The target is a predicted metal-binding protein from the Bacillota, possibly one domain of a longer sequence.

Target sequence: MDENQEKIIEELKDLAIENEASNVALIKIDDIRFSSEFRDICETKTCGAYGTNWMCPPYIGDIHKLMLKAQSFKDGLIIQTIDHLEDSFDIQGMLNAGKTINNLARKLKNSHIIKKLGEIMVLGSGACGYCKKCSVLNNASCPFPNMAVSSIEAYGIDASSLAKAGNLNYINGQNTVTYYSLILFNQRK

The binder was a 66-residue minibinder made of three helices.

Starting binder sequence: RYEMYARILKEVFETGDDFEESLELLKDLFKEEAAKLGMSPEEQQISFQDLFRLFVVFDEYKKQNQ

The two are predicted to dock like this:
């Protein structure tokens, strides 16, 4: 990695930390695990999420094609947030934490610094969550493409393997929740 | 593990009438399965968070079909 790209990545890490990231880590995409098991749950339609937003199946596409697209990148920057919960079943705390990581992902996705990395892809955790009701339900294109965030789950990425690859803790204490954003990119030629 | 999540999610979406009922049912069904499997508190924390992430993704679809 050349010195200019090192400065770009360092600035991006600083931006993430300034905006509430708990940890960041640079990784190689080859070091993380991809699995289609999440898709099996979605495709039964018995779980209810199939077809509910542009960032979910079937609209996000075939999971194998998504996994291949993610694997076309060589490098990743993991952004980890750790939030406290009132207890291990604090659903409102988990909902709020999910909004936090995806809002951070949106800020990084739209930053001037990230454009210097060339081709990138920014993923968050869970459902996109930007709109109260996704436009796909009215057969309309997404009105906010710059704010749309797909998830590591939709791309078949195992979150525990992200933690392992980045030398981060997957579990960060009793009554905490840990979420991830992943910026996929390639080191410049 | 994903088999357990699919069973719980199916029952939650077939039975729960609103968001609050669905959340309580999700917790109750998970605790029942965790007890059957002898899960430690750490395993329960990890597993429930994974289930919750799936629930959030799938809850939007349920809202649209009601």
């Amino acid at each position: 990695m050349d010195e200019n790209q090192e400065k770009i990545i360092e600035e991006l890490k600083d931006l993430a930390i300034e905006n509430e990231a708990s940890n960041v880590a640079l990784i190689k995409i080859d070091d993380i695990r991809f699995s289609s098991e999440f898709r099996d749950i979605c495709e039964t339609k018995t779980c209810g999420a199939y077809g509910t937003n542009w960032m979910c199946p079937p609209y996000i596409g075939d999971i194998h094609k998504l996994m291949l697209k993610a694997q076309s990148f060589k490098d990743g920057l993991i952004i980890q947030t750790i939030d406290h919960l009132e207890d291990s079943f604090d659903i409102q705390g988990m909902l709020n934490a999910g909004k936090t990581i995806n809002n951070l992902a949106r800020k990084l996705k739209n930053s001037h610094i990230i454009k210097k990395l060339g081709e990138i892809m920014v993923l968050g955790s869970g459902a996109c969550g930007y709109c109260k009701k996704c436009s796909v339900l009215n057969n309309a294109s997404c009105p906010f493409p710059n704010m749309a965030v797909s998830s590591i789950e939709a791309y078949g990425i195992d979150a525990s393997s992200l933690a392992k690859a980045g030398n981060l803790n997957y579990i960060n204490g009793q009554n905490t929740v840990t979420y991830y954003s992943l910026i996929l990119f390639n080191q410049r030629k | 593990r994903y088999e357990m999540y699919a069973r719980i999610l199916k029952e939650v979406f077939e039975t729960g009438d609103d968001f609050e009922e669905s959340l309580e049912l999700l917790k109750d069904l998970f605790k029942e399965e965790a007890a059957k499997l002898g899960m430690s508190p750490e395993e329960q924390q990890i597993s429930f968070q994974d289930l919750f992430r799936l629930f959030v993704v799938f809850d939007e679809y349920k809202k649209q079909n009601q």

The site on the target was mostly greasy. Phe38, Ile41, Trp54, Met55, Phe89, Ile91, Met94, Leu95 and Leu137 offered nonpolar surface, while Thr176 to Tyr179 formed a strand with backbone groups open to hydrogen bonding. Glu37, Lys45 and Glu153 added charge. In the starting design, helix 3 of the binder made most of the contacts, with helices 1 and 2 on either side.

Everything below is computed, not measured: a model predicted the structures, and the changes in binding come from scoring those predicted interfaces.

## Step 1: Y2V and Q45I

Y2V sat in helix 1 and Q45I at the start of helix 3. Together the mutations ranked lower than the starting design, which stayed the best design so far. Val2 still touched the target's Glu37 and Ile41, as Tyr2 had. Gln45 had used its side chain to hydrogen-bond to the backbone of Gly173, Asn175 and Thr176; Ile45 had only a slight contact with Ser88. A nonpolar side chain cannot replace those hydrogen bonds, which probably hurt, though Y2V was not tested apart.

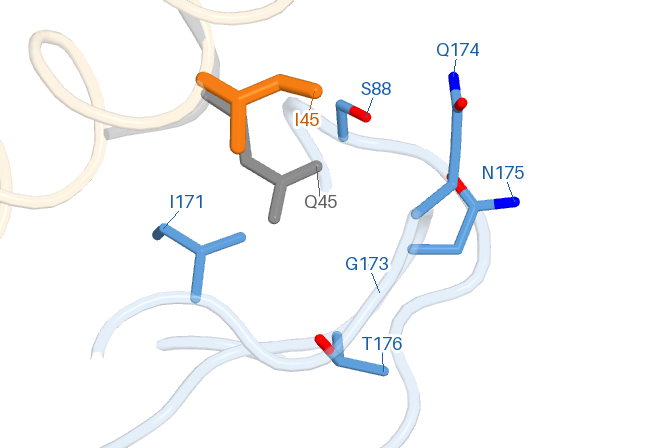
Q45I, with the old side chain in gray, the new one in orange and target residues Ser88, Ile171, Gly173, Gln174, Asn175 and Thr176 in blue. The close-ups each come from a single predicted structure, whose polar contacts are dashed; the text follows the consensus of the predictions, so the two can differ.

## Step 2: F48V, Q49T and Y61M

All three mutations lay in helix 3. Predicted affinity fell far below that of the best design so far, which was kept. Phe48 had filled the space beside Phe89, Ile91 and Met94; Gln49 had touched Met94 and Val177 and hydrogen-bonded to the backbone of Thr176; Tyr61 had rested on Thr52. The model could not place the new binder reliably, so there were no new contacts to compare. Valine is much smaller than phenylalanine, and lost greasy contact may have contributed, but the three changes cannot be separated.

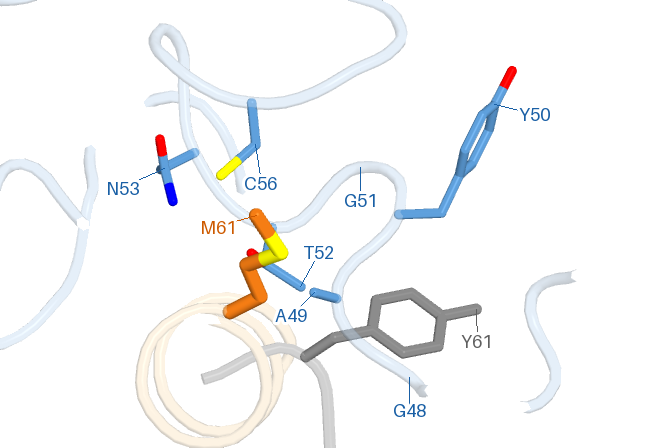
Y61M, with the variant laid onto the earlier design's pose, near target residues Gly48 to Thr52, Asn53 and Cys56.

## Step 3: F30R and Q64R

F30R was in helix 2 and Q64R near the end of helix 3. This pair, too, was predicted to weaken binding greatly, and the best design so far did not change. Phe30 had sat against the target's Phe89, and Gln64 against Lys133 and Leu137. Again no dependable placement came out. Arginine put charge where an aromatic ring had met another, and at position 64 it put a positive charge near Lys133; either could have mattered.

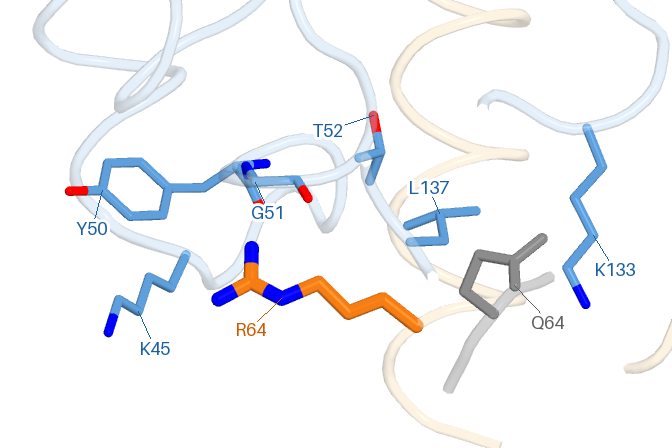
Q64R, with the variant laid onto the earlier design's pose, near target residues Lys45, Tyr50, Gly51, Thr52, Lys133 and Leu137.

## Step 4: F13L and Q64N

F13L changed helix 1 and Q64N the end of helix 3. The pair ranked higher and became the best design so far. Phe13 had only grazed Cys47, whereas Leu13 lay against Trp54. Asn64 gave up Gln64's contacts with Lys133 and Leu137 and hydrogen-bonded to the backbone of Cys134. Elsewhere, Glu3 formed a salt bridge with Lys45, Leu9 reached Phe38, and Lys10 hydrogen-bonded to the backbone of Thr46. These added contacts fit the gain, but neither mutation can claim it alone.

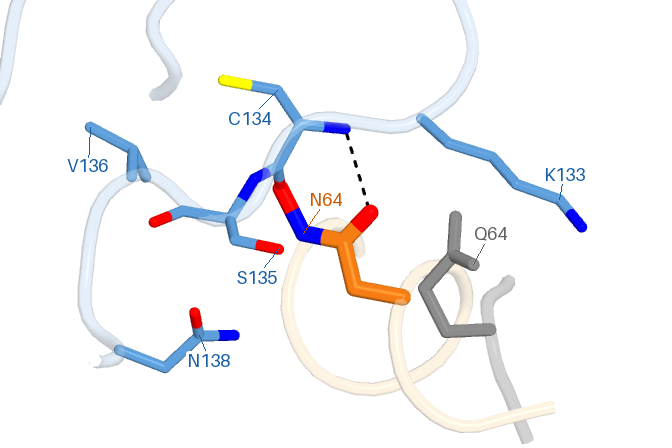
Q64N, with the old binder laid onto the new pose, near target residues Lys133, Cys134, Ser135, Val136 and Asn138.

## Step 5: I46V, V57I and Y61A

Three helix 3 positions changed at once. Computed binding went down, so the step 4 design was kept. Val46 held Ile171 and added Tyr170, and Ile57 held Gly126 and added Glu153. Ala61 exchanged Tyr61's contact with Leu137 for one with Asn53. Farther away, Gln45 lost a hydrogen bond to Ser88, Val56 lost Ala127 and Lys62 lost Trp54. Those scattered losses may have outweighed the local gains, but the contacts do not single out a cause.

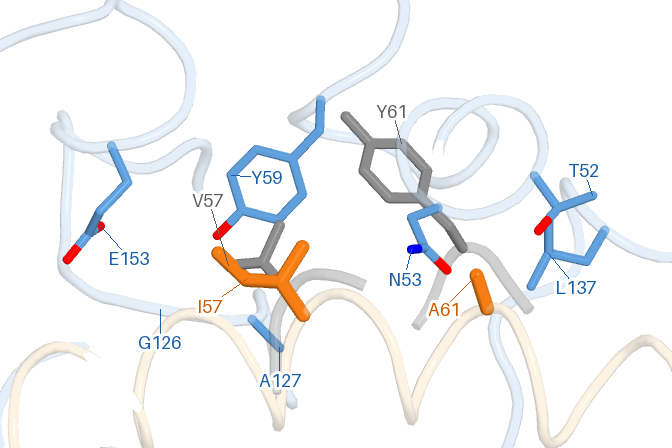
V57I and Y61A, near target residues Thr52, Asn53, Tyr59, Gly126, Ala127, Leu137 and Glu153.

## Step 6: L9I and R53P

L9I was in helix 1, R53P in the middle of helix 3. Predicted affinity hardly moved, and the best design so far stayed in place. Ile9 kept Leu9's contacts with Phe38 and Met55, as expected from two side chains of equal size and polarity. Arg53 had formed a salt bridge with Glu153 and touched Tyr179; Pro53 kept only a contact with Glu153. New contacts elsewhere, including Glu60 hydrogen-bonding to the backbone of Cys128, may have offset that loss.

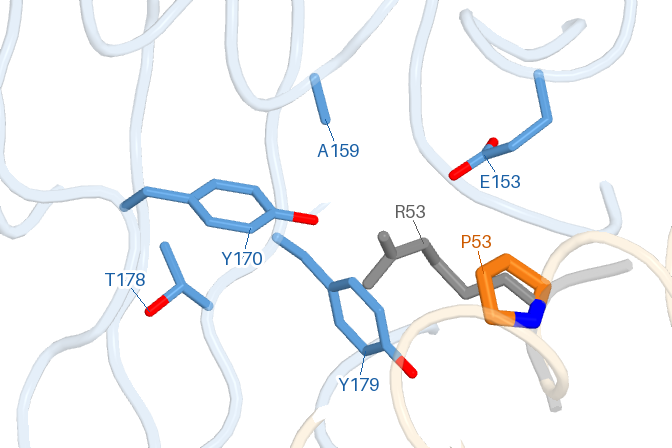
R53P, near target residues Glu153, Ala159, Tyr170, Thr178 and Tyr179.

## Step 7: Y2E and R53D

Both mutations, one in helix 1 and one in helix 3, brought in negative charge. The design ranked far lower and was not carried forward. Tyr2 had touched Glu37, Phe38 and Ile41; Glu2 ended up close to the target's Asp40. Asp53 faced Glu153, where Arg53 had made a salt bridge, although it did keep Tyr179 and hydrogen-bond to it. The binder also shifted on the target. Repulsion between like charges at both places is the likely reason, with the two shares unknown.

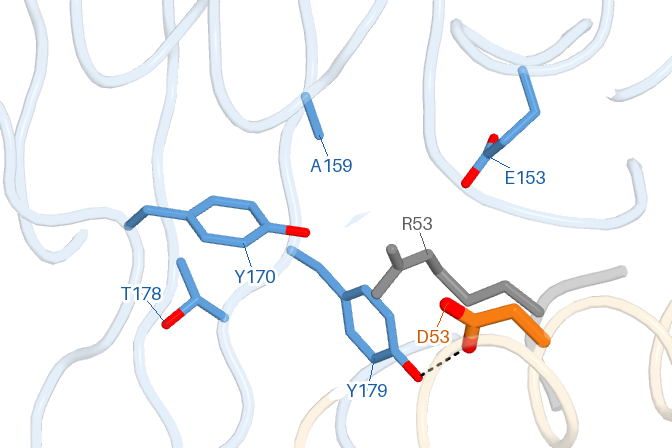
R53D, near target residues Glu153, Ala159, Tyr170, Thr178 and Tyr179.

## Step 8: L9I, F19E and V57I

One mutation fell in each helix: L9I in the first, F19E in the second, V57I in the third. Together they were predicted to strengthen binding, and this became the best design so far. Ile9 kept Met55 but lost Phe38. Phe19 had touched Leu95, while Glu19 had no lasting contact with the target. Ile57 kept Gly126 and gained Glu153, perhaps because isoleucine is larger than valine. That is a small gain beside the contacts lost, so the interface explains the improvement only in part.

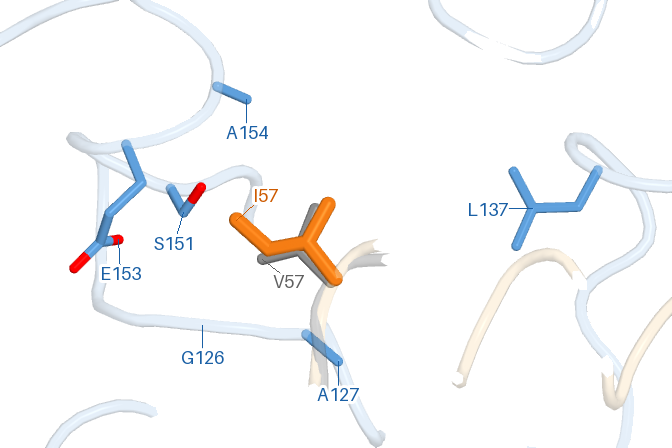
V57I, near target residues Gly126, Ala127, Leu137, Ser151, Glu153 and Ala154.

## Step 9: R7E and F30L

R7E was in helix 1 and F30L in helix 2. Predicted affinity dropped sharply, leaving the step 8 design as the best so far. Arg7 had made only slight contact with Thr46, whereas Phe30 had sat against Phe89. No trustworthy placement was predicted for the new binder. Leucine is greasy but not aromatic, so it may not have replaced the ring beside Phe89; the charge reversal at position 7 could also have played a part.

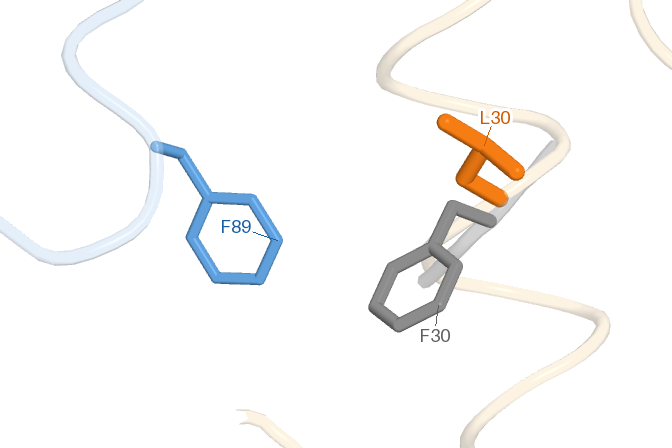
F30L, with the variant laid onto the earlier design's pose, near target residue Phe89.

## Step 10: V12A and Y61A

V12A was in helix 1 and Y61A near the end of helix 3. The pair ranked higher and was carried forward as the best design so far. Position 12 had no lasting contact with the target before or after. Ala61 kept Tyr61's contacts with Tyr59 and Ile60 and lost only Leu137. Elsewhere, Ile9 regained Phe38, Arg53 hydrogen-bonded to the backbone of Thr178, and Phe58 reached Cys42, though Ile57 lost Gly126. The smaller side chain may have let neighbors settle closer, but the two mutations were not separated.

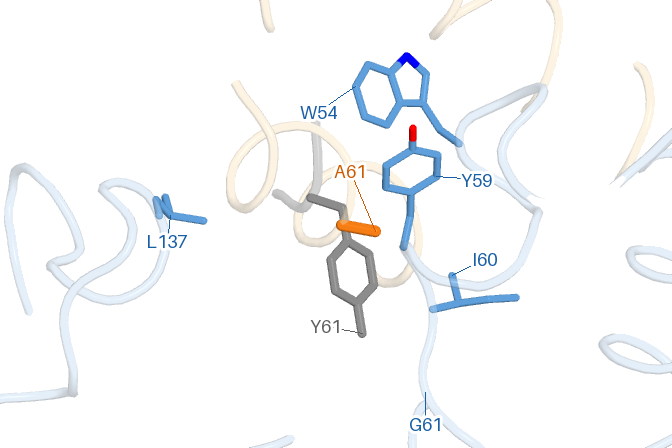
Y61A, near target residues Trp54, Tyr59, Ile60, Gly61 and Leu137.

## Step 11: K10I and R53P

K10I in helix 1 was joined by R53P in helix 3. Computed binding stayed level, and the step 10 design was kept. Lys10 had touched Thr46, Asn53 and Met55; Ile10 kept Thr46 and Met55 and added Cys42 and Lys45. Pro53 still met Glu153 and Tyr179 but lost Arg53's hydrogen bonds to Tyr170 and to the backbone of Thr178. Greasy contact gained at one position may have balanced polar contact lost at the other.

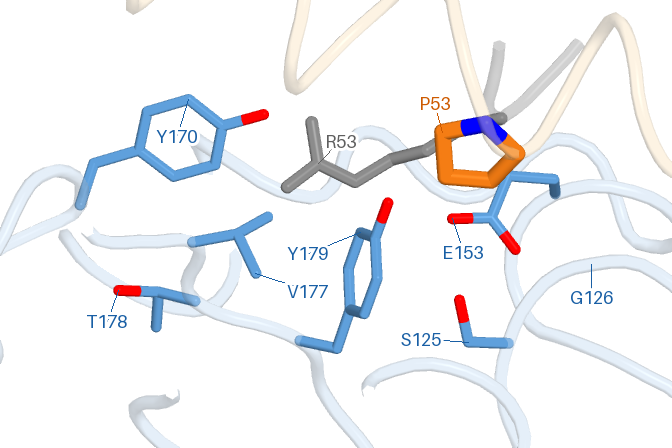
R53P, near target residues Ser125, Gly126, Glu153, Tyr170, Val177, Thr178 and Tyr179.

## Step 12: K10I, L23A and R53P

This step combined K10I in helix 1, L23A in helix 2 and R53P in helix 3. It ranked about even with the best design so far, which did not change. Ile10 now touched only Met55. Ala23, though smaller than leucine, still met Ile91. Pro53 again kept Glu153 and Tyr179 without the hydrogen bonds. Gln45 gained a contact with Ile171 and a hydrogen bond to the backbone of Thr176, which may have made up for some of the losses.

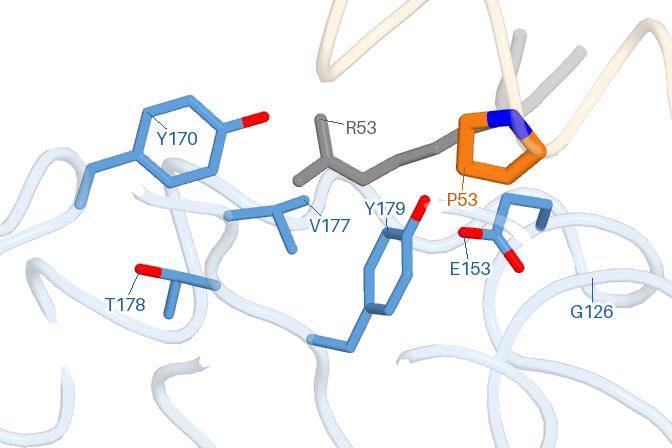
R53P, near target residues Gly126, Glu153, Tyr170, Val177, Thr178 and Tyr179.

## Step 13: F30G and R53L

F30G was in helix 2 and R53L in helix 3. The design was predicted to bind far more weakly, and the step 10 design was kept. Gly30, with no side chain to set against Phe89, made only slight contact with it and Asp87. Leu53 had no lasting contact, where Arg53 had met Glu153, Tyr170, Thr178 and Tyr179. The binder took up a different pose, so both losses may be results of that move as much as causes.

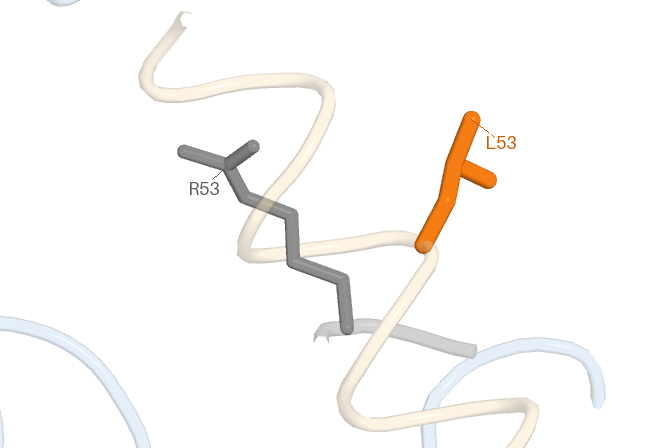
R53L, with the old binder laid onto the new pose and no target residue close enough to be drawn.

## Step 14: E20I and R53P

E20I was in helix 2, alongside R53P in helix 3. Predicted affinity was essentially unchanged, so nothing was carried forward. Glu20 had made no lasting contact, and Ile20 only brushed Gln92 and Leu95. Nearby, Leu23 gained Leu95, while Glu24 and Lys27 gained Ile91. Against that, Ala6 and Ile9 lost Phe38, and Pro53 lost the arginine's hydrogen bonds. Gains and losses plausibly canceled.

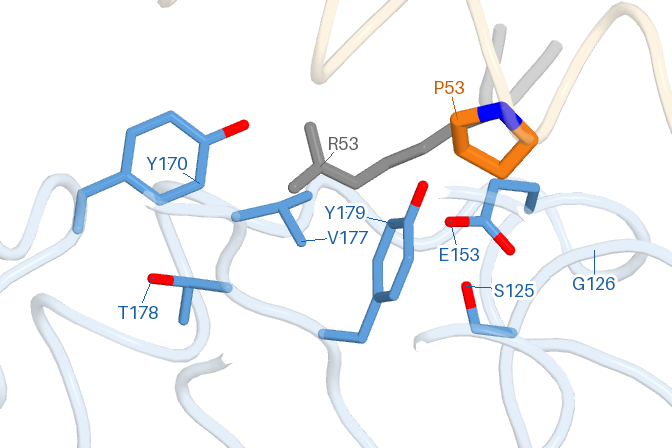
R53P, near target residues Ser125, Gly126, Glu153, Tyr170, Val177, Thr178 and Tyr179.

## Step 15: I46V and R53P

Both mutations were in helix 3. The result was again level with the best design so far, which stayed. Val46 kept Ile171 and added Tyr170, in keeping with its similar greasy character. Pro53 held Glu153 and Tyr179 but not the hydrogen bonds. Gln45 and Gln49 each gained a hydrogen bond to the target's backbone, at Thr176 and Tyr170, while helix 1 lost contacts with Ile41, Lys45 and Met55.

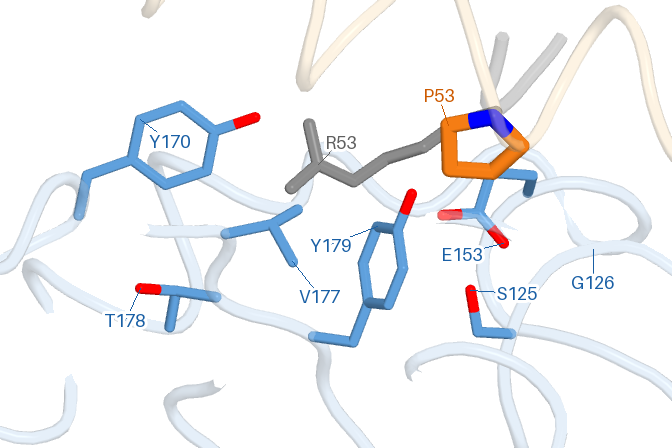
R53P, near target residues Ser125, Gly126, Glu153, Tyr170, Val177, Thr178 and Tyr179.

## Step 16: K10I and I46V

K10I in helix 1 came with I46V in helix 3. Neither a rise nor a fall of note was predicted, and the step 10 design remained the best so far. Ile10 kept Thr46 and Met55, lost Asn53 and gained Lys45. Val46 kept Ile171. Tyr2 lost Ile41, and Ala6 moved from Phe38 to Lys45. Both new side chains held most of the old contacts, which fits the flat result.

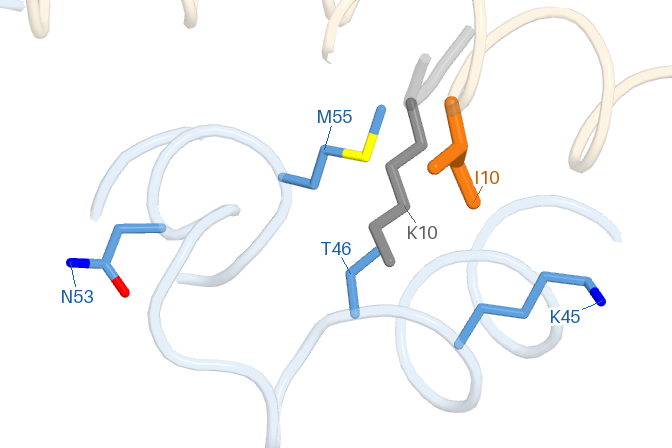
K10I, near target residues Lys45, Thr46, Asn53 and Met55.

## Step 17: K27R and K62E

K27R was in helix 2 and K62E near the end of helix 3. The pair ranked lower and was not carried forward. Arg27 kept Phe89 and added Ile91, so nothing was visibly lost there. Lys62 had lain against Trp54, and Glu62 made only slight contact with it. Arg53 also lost Tyr179, and Glu60 its hydrogen bond to the backbone of Cys128. Swapping a positive for a negative charge beside Trp54 is the likelier cause, though not an isolated one.

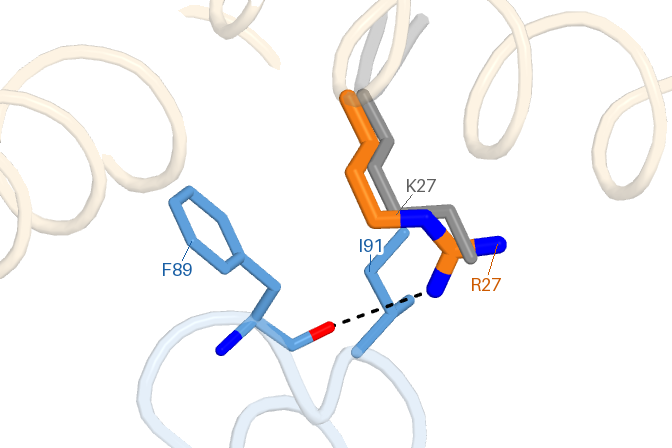
K27R, near target residues Phe89 and Ile91.

## Step 18: K10I and K62R

K10I in helix 1 was paired with K62R in helix 3. Computed binding held steady, and the best design so far was kept. Ile10 kept Thr46 and gained Lys45 but lost Asn53 and Met55. Arg62 stayed against Trp54, as Lys62 had, which fits its having the same charge. Phe58 also gained Trp54, while Tyr2 and Ile9 each lost a contact.

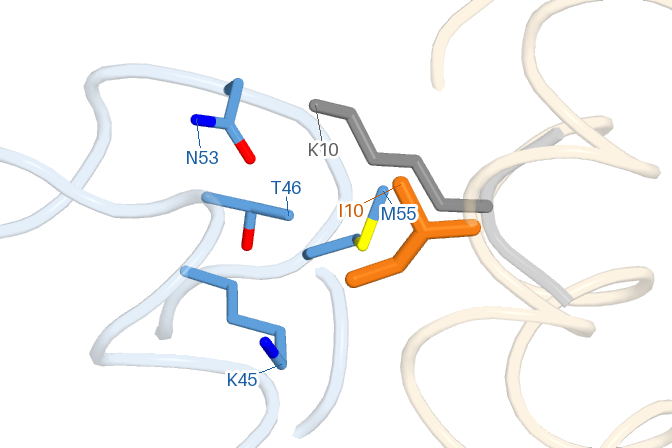
K10I, near target residues Lys45, Thr46, Asn53 and Met55.

## The best design overall

The step 10 design finished best, and its predicted affinity was far above that of the starting design. It carried L9I, V12A, F13L, F19E, V57I, Y61A and Q64N.

Final binder sequence: RYEMYARIIKEALETGDDEEESLELLKDLFKEEAAKLGMSPEEQQISFQDLFRLFVIFDEAKKNNQ

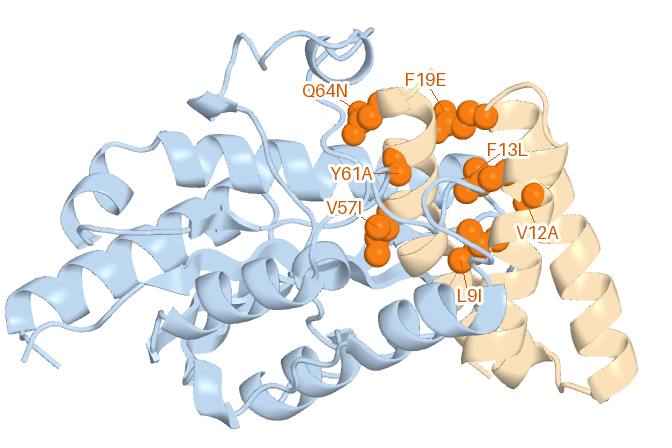
The whole final complex, with the target in pale blue, the binder in pale orange and the side chains that differ from the start as orange spheres.

## What this target wants from a binder

The predictions favor a greasy, partly aromatic core. Phe48 and Phe52 covered the patch of Phe89, Ile91, Met94 and Leu95, and Phe58 sat among Phe38, Cys42 and Met55. Phe30 belongs against Phe89: arginine, leucine and glycine there all appeared in designs that ranked far lower, though always with another mutation.

Position 45 favors a polar side chain that can hydrogen-bond to the backbone around Gly173 to Thr176. Gln49 did similar work at Thr176, but was changed only alongside F48V and Y61M.

Position 53 is best kept free of negative charge, since it faces Glu153. Arginine made the most contacts, yet proline ranked level in every pairing, so those contacts look dispensable. Leucine appeared only with F30G and remains unclear. Position 2 suits tyrosine; valine and glutamate came in weaker designs, each with a second suspect.

Beside Trp54, position 62 favors lysine or arginine over glutamate. Position 10 accepted lysine or isoleucine equally. Valine at 46 was level twice, and its one weaker showing came with V57I and Y61A, each of which later appeared in an improved design.

The gains themselves came in groups, so Leu13 with Asn64, Ile9 with Glu19 and Ile57, and Ala12 with Ala61 are best read as sets. They do suggest that large side chains at positions 19 and 61 are not needed.